The surface this binder covers on methionine aminopeptidase from the Parcubacteria group is made mostly of loops, with a short run of strand alongside. It mixes acidic, basic and nonpolar side chains with stretches of accessible backbone.

The target sequence is: MIHIKTPQEIEKMRESGRVAALILDEVKKAVVPGATTLELNDLAEKLIKKYEVKPAFKGYEGFPAVICTSVNEVVVHGVPNNVPLKEGDILSLDFGVIKDGWYSDMGETVLVGNEVSHEARRLVRVTKKALKLGIKKARPGNTTGDIGNTIERYVKSEGFEVVKELVGHGVGRELHEDPSVPNFGNRRSGDELKEGMVIAIEPMVIAVPMSGFGRQAGQAEIKLHKDNFGYASSHKYPTAYFEHTVVITKNGADILTM

The starting design, a helical minibinder of 81 residues, is: MLDELEDEIFEVEREFRDRGDHKHLKRRIRKIVDRLFRLARRLIENNGNSKDARKYFRRIQKLFRRLRKLRFRLKRAEEEE

Structure prediction before any mutation:
Amino acid sequence: MIHIKTPQEIEKMRESGRVAALILDEVKKAVVPGATTLELNDLAEKLIKKYEVKPAFKGYEGFPAVICTSVNEVVVHGVPNNVPLKEGDILSLDFGVIKDGWYSDMGETVLVGNEVSHEARRLVRVTKKALKLGIKKARPGNTTGDIGNTIERYVKSEGFEVVKELVGHGVGRELHEDPSVPNFGNRRSGDELKEGMVIAIEPMVIAVPMSGFGRQAGQAEIKLHKDNFGYASSHKYPTAYFEHTVVITKNGADILTM
Amino acid sequence: MLDELEDEIFEVEREFRDRGDHKHLKRRIRKIVDRLFRLARRLIENNGNSKDARKYFRRIQKLFRRLRKLRFRLKRAEEEE
């Protein structure tokens, strides 16, 4: 069942999303070479207490931390650890809070340091734009397939691939609600988008090689990471991730996680 | 084939409750996860975004979540030994 939120519920979710964005902005400032992702998690924990909210991720399906920290080939759900971040690393942060019983979910990819390859910068830029284009398709009368189609076509046009096995989702009283929001698809397929629906759109992109043997099946395969929670490129290609929670409005969508 | 993977997950959950070799269960779960990803990719490539494909993705997401919970519970049980 796809839940339609009332205006009052949407405003509560906007407040949850605002806090998630404020906290993530502070955590991003701490992303420097030599910092550990466990230190980023400790900062997120302090900020959760400061804003008097609850973590959305700790304990959810067994996740052991308040923030997901996914480095390089790890796409999503990476567990914070004591390994120092290095110049040129690509760090994806996935974060959410619960405020007054309402969830928020957002994510951003951060480049560590100043000596970052051109391809890493392009991967992050493409993934961020893919999210923006997906949000532009999030309007009444469109479908989840319209969102996924736009994301996939743009990402492929830039020479990258989307992760298809993991999807965006509805958000509300639970972290994961209906509908599923794939990062691929045919136009007009999937669930119809209606005013008051709240969804997380979250493109996950793998920087597959542009040339050599051409495109092969399996280049965008993912597998369980050694930390038992994260999912990583099977070929250890770089990855990037962006996510917003949005509400479908009369004429489009509003980002709640800003 | 998704039904078969779901049945295997159910069997692993039952064996975990009934106690057994946790290392064997851990290895079995990793193989199921790998098979689920390969199956998901093949089904995506063959079926696109049909109505059946959406139902399939919902089931796949539920199975990933069940496996994630099981892996966490198994890790905690190992630590208590």

All the structures and effects described here come from computation, and however plausible, none has been checked by experiment. The starting design has no reliable placement on the target. Each mutant is made from the best design so far, the incumbent, and compared with it.

What happens when we change binder phenylalanine 37 to leucine, in helix 2? The mutation is expected to enhance affinity. The binder now takes up a defined position, with Leu37 resting against the target's Glu165, Ile222, Lys223 and Tyr231. A compact nonpolar side chain probably fits among these residues more easily than a rigid ring. This mutant becomes the incumbent.

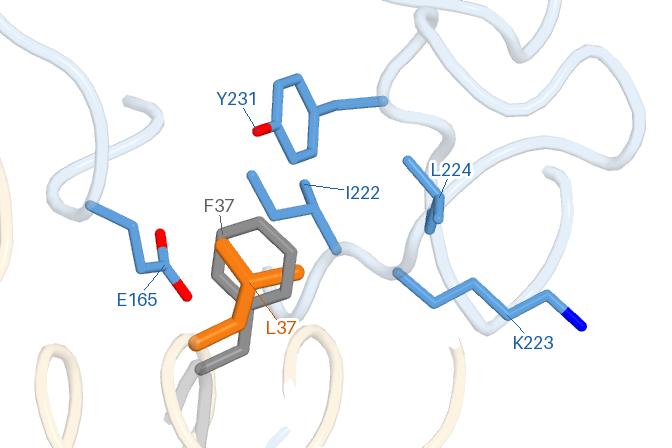
Phenylalanine 37 to leucine near target Glu165, Ile222, Lys223 and Tyr231, with the old side chain gray, the new one orange and the target's residues blue. Each close-up shows one of several predicted models, with close polar atoms joined by dashes; some don't hold up in repeat predictions, and the text doesn't count them.

And if we take leucine 37 to methionine? This mutant is predicted to bind worse. Leucine's contacts around target Ile222 and Tyr231 give way to an uncertain docking. Methionine is also nonpolar, but it is longer, unbranched and more flexible, so greasiness alone seems insufficient here.

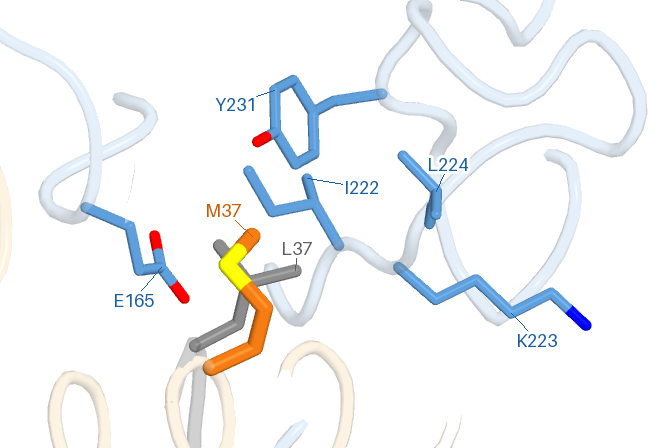
Leucine 37 to methionine, with target Glu165, Ile222, Lys223 and Tyr231.

What about phenylalanine 72 to methionine, in helix 3? The change is predicted to be deleterious. Binder Phe72 lies against target Gly62, and with methionine the complex is no longer well defined. Glycine leaves the backbone exposed, and a flat ring may cover it better than a flexible chain does.

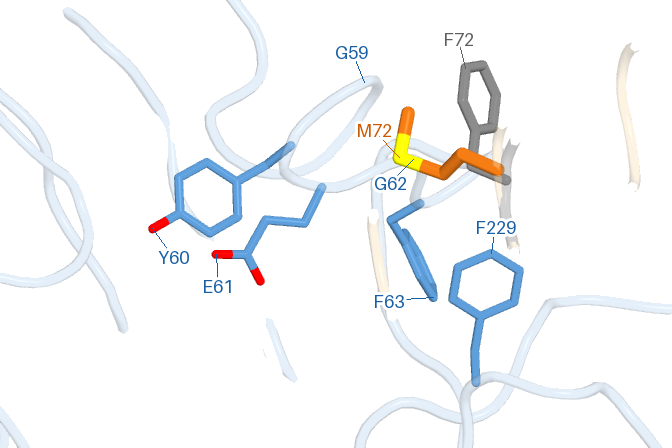
Phenylalanine 72 to methionine, laid onto the earlier design's pose, with the target loop from Gly59 to Phe63 and with Phe229.

How does arginine 65 to histidine, also in helix 3, fare? It is predicted to be neutral. Binder Arg65 leans on target Glu61 and forms a salt bridge with it, whereas histidine offers a hydrogen bond. Binder Lys69 also loses touch with Glu61. The salt bridge appears replaceable, but with no gain the incumbent stays.

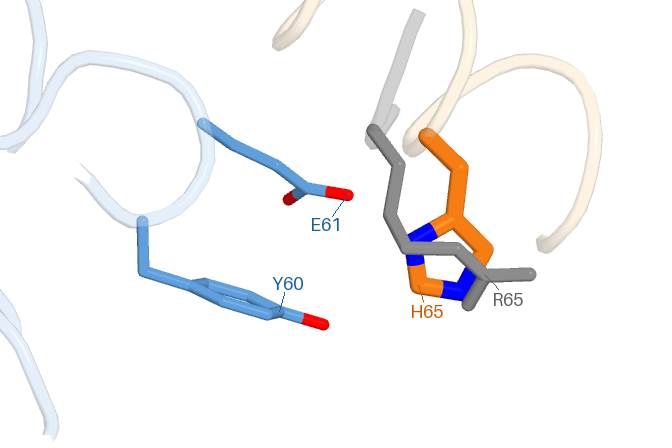
Arginine 65 to histidine, beside target Tyr60 and Glu61.

Suppose we change leucine 37 to alanine? Affinity is expected to fall. The model can no longer place the binder with any certainty. Alanine suits a helix, but its methyl group presumably cannot span the space that leucine fills between target Glu165, Ile222, Lys223 and Tyr231.

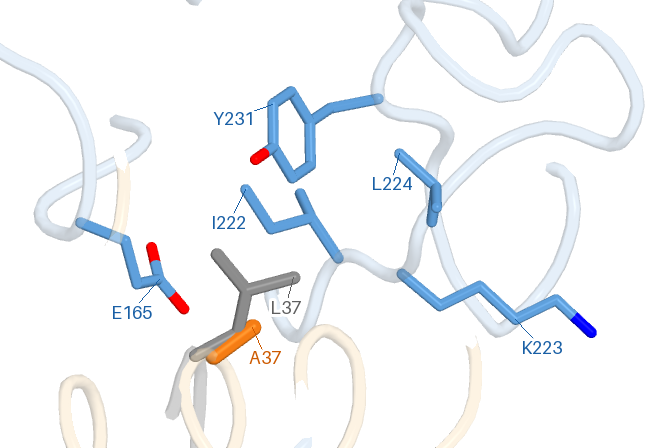
Leucine 37 to alanine, with target Glu165, Ile222, Lys223 and Tyr231.

What does phenylalanine 72 to tyrosine do? It is expected to leave affinity about the same. Tyrosine sits against target Gly62 just as phenylalanine does, and its hydroxyl finds no new partner. Taken with the methionine mutant, this suggests that the aromatic ring is what counts. The incumbent keeps Phe72.

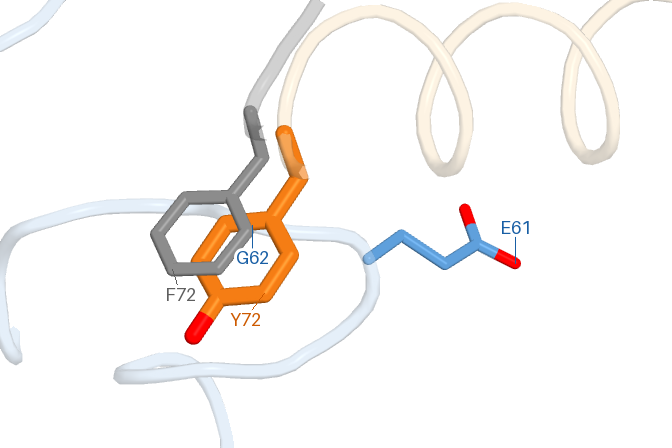
Phenylalanine 72 to tyrosine, next to target Glu61 and Gly62.

Where does valine 33 to arginine, in helix 2, lead? The mutant is predicted to bind far worse. Binder Val33 makes a nonpolar contact with target Leu224, and with arginine no dependable binding arrangement emerges. A long, charged side chain is probably hard to accommodate against that leucine, where its charge would be partly cut off from water.

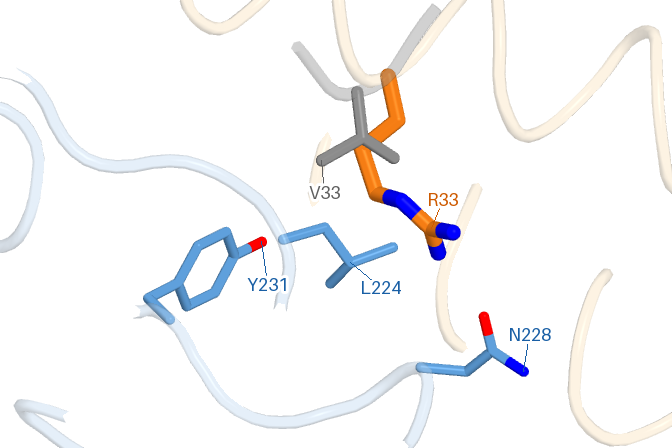
Valine 33 to arginine, with target Leu224, Asn228 and Tyr231.

What follows from leucine 37 to arginine, one helical turn along? This is expected to reduce affinity sharply. The docking that leucine supports becomes uncertain. Target Glu165 might look like a partner for arginine, but the same site includes nonpolar Ile222 and positive Lys223, so both the length and the charge are likely to be unwelcome.

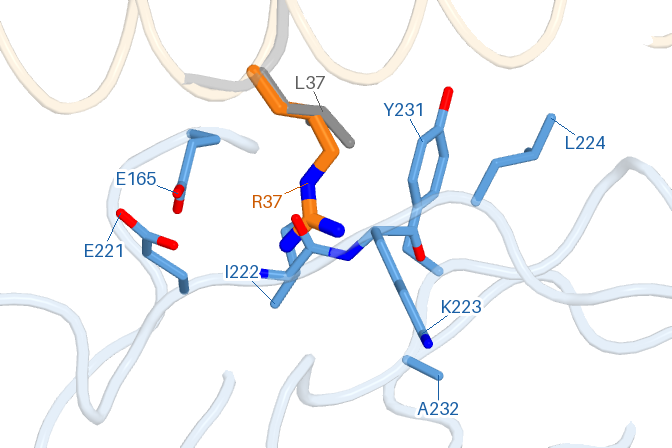
Leucine 37 to arginine, laid onto the earlier design's pose, with target Glu165, Glu221 to Leu224, and Tyr231.

What should we expect of arginine 41 to tryptophan, further along helix 2? The prediction is for worse binding. Binder Arg41 forms a salt bridge with target Glu165, hydrogen bonds to the backbone of Ala220 and lies against both, as well as against the like-charged Lys164. With tryptophan, the binder's position is unresolved. Removing the possible repulsion apparently does not repay the loss of arginine's polar bonds.

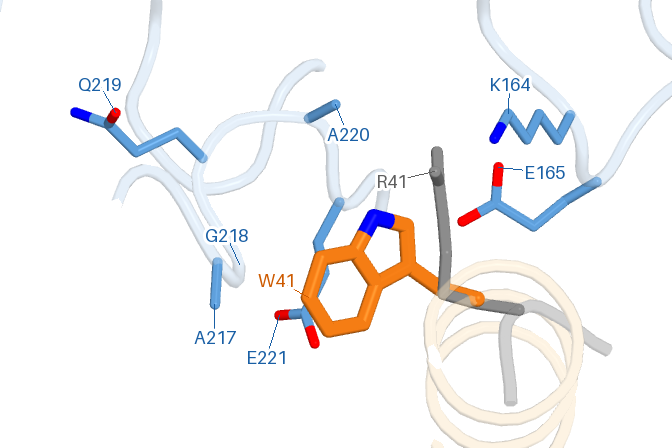
Arginine 41 to tryptophan, with target Lys164, Glu165 and Ala217 to Glu221.

How about leucine 37 to isoleucine? The swap is predicted to be deleterious. Leucine's fit against target Glu165, Ile222, Lys223 and Tyr231 is replaced by no clear placement at all. The two residues are isomers, but isoleucine branches next to the backbone and favors a helix somewhat less. Alongside phenylalanine, methionine, alanine and arginine, it points to a site that selects for leucine's particular shape.

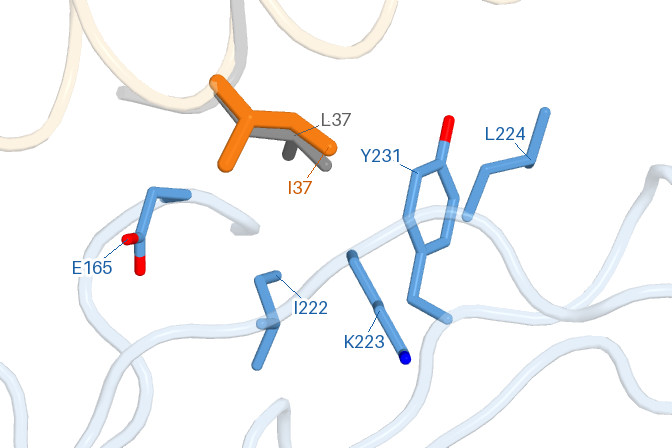
Leucine 37 to isoleucine, with target Glu165, Ile222, Lys223 and Tyr231.

What comes of asparagine 49 to leucine, in the loop between helices 2 and 3? The predicted effect is neutral. Asparagine hydrogen bonds to target Ser189, while leucine settles against Pro182 and Phe184 instead. A polar contact seems to be traded for a nonpolar one of similar worth, and Asn49 stays.

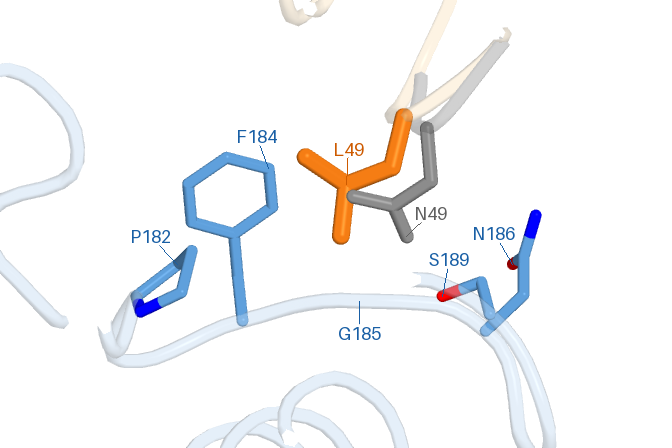
Asparagine 49 to leucine, with target Pro182, Phe184, Asn186 and Ser189.

What is the effect of lysine 69 to threonine, in helix 3? Little change in affinity is expected. Lysine lies along target Glu61, which the shorter threonine only grazes, and binder Arg65 stops packing against that glutamate too. Close packing on the Glu61 side chain seems to contribute little. The incumbent is unchanged.

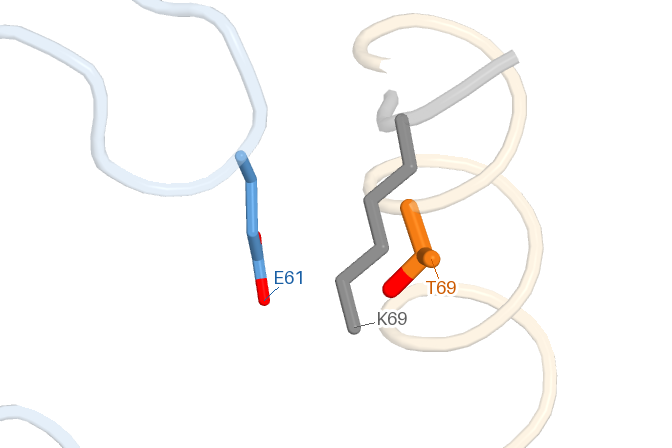
Lysine 69 to threonine, beside target Glu61.

And glutamine 61 to lysine, in the binder's helix 3? This mutant is predicted to bind about as well as the incumbent. Glutamine hydrogen bonds to the backbone of target Glu165 and touches Val167, whereas lysine bonds to Ser180. Elsewhere, binder Ala40, Arg54 and Phe57 lose their contacts with target Glu165, Gly190 and Val167, respectively. The contacts do not explain why these losses cost so little. Gln61 is retained.

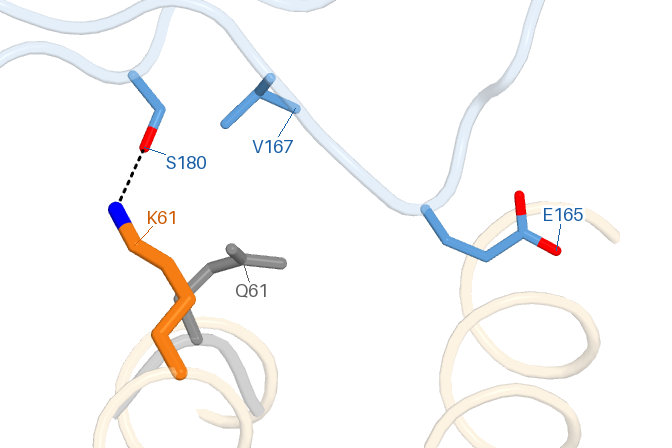
Glutamine 61 to lysine, with target Glu165, Val167 and Ser180.

What if we change arginine 41 to threonine? The mutation is expected to reduce affinity. Arginine's links to target Glu165 and Ala220 give way to a poorly defined complex. Since bulky tryptophan and small, polar threonine both fall short, the likely requirement is a long side chain ending in a positive, hydrogen-bonding group.

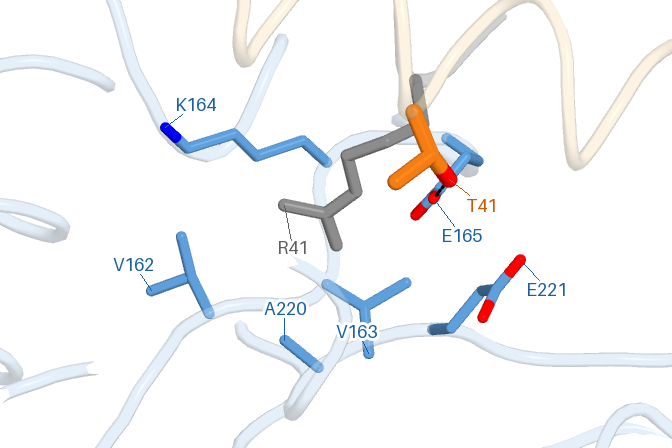
Arginine 41 to threonine, with target Lys164, Glu165, Ala220 and Glu221.

What happens with arginine 65 to tyrosine? The mutation is predicted to be strongly beneficial. The side chain gives up its packing and salt bridge with target Glu61 and rests against His176. Binder Arg68 shifts from packing on Glu61 to hydrogen bonding with its backbone and touching Gly62. Binder Arg41 gains contact with target Glu221 and is no longer close to Lys164.

Tyrosine's ring may reach a partner that the smaller histidine does not, letting the whole binder seat better. The mutation earns the predicted gain, though we cannot divide it between the new ring contact and the shifts elsewhere. This mutant becomes the incumbent.

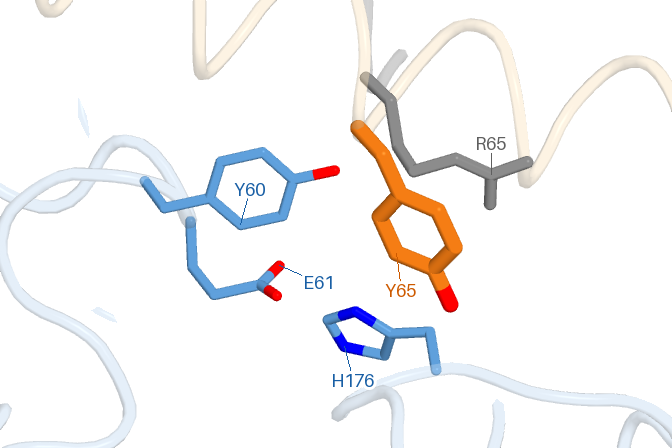
Arginine 65 to tyrosine, with target Tyr60, Glu61 and His176.

The best design overall carries two mutations, phenylalanine 37 to leucine and arginine 65 to tyrosine. It has a well-defined modelled interface and is predicted to bind far better than the start.

Its sequence is: MLDELEDEIFEVEREFRDRGDHKHLKRRIRKIVDRLLRLARRLIENNGNSKDARKYFRRIQKLFYRLRKLRFRLKRAEEEE

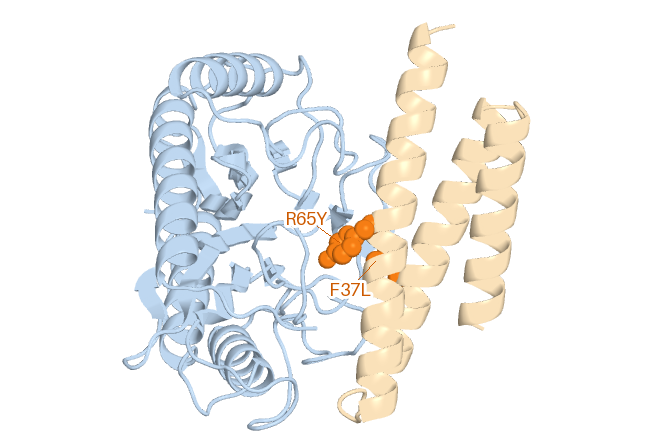
The whole final complex, with the target pale blue, the binder pale orange and the side chains that differ from the start as orange spheres.

So what does this target want from a binder? On helix 2, the predictions favor leucine at 37, fitted against target Glu165, Ile222, Lys223 and Tyr231. They favor a small nonpolar residue such as valine at 33, against Leu224, and arginine at 41, to pair with Glu165 and the backbone of Ala220. On helix 3, they favor tyrosine at 65, against His176, and an aromatic ring at 72, where phenylalanine in the best design covers Gly59, Gly62, Phe63, Pro64 and Phe229.

Other modelled contacts surround these positions, although no mutant tests them. Binder Arg30 and Asp34 hydrogen bond to the backbone of target Leu224, binder Arg58 pairs with Asp178 and Asp191, and binder Phe57 and Phe64 lie against Val167 and Leu166, respectively. Binder positions 49, 61 and 69 each tolerate the one alternative tried.

The predictions argue most strongly against arginine at 33 or 37. They also disfavor replacing Arg41 with tryptophan or threonine, exchanging the ring at 72 for methionine, and treating other nonpolar side chains as stand-ins for Leu37.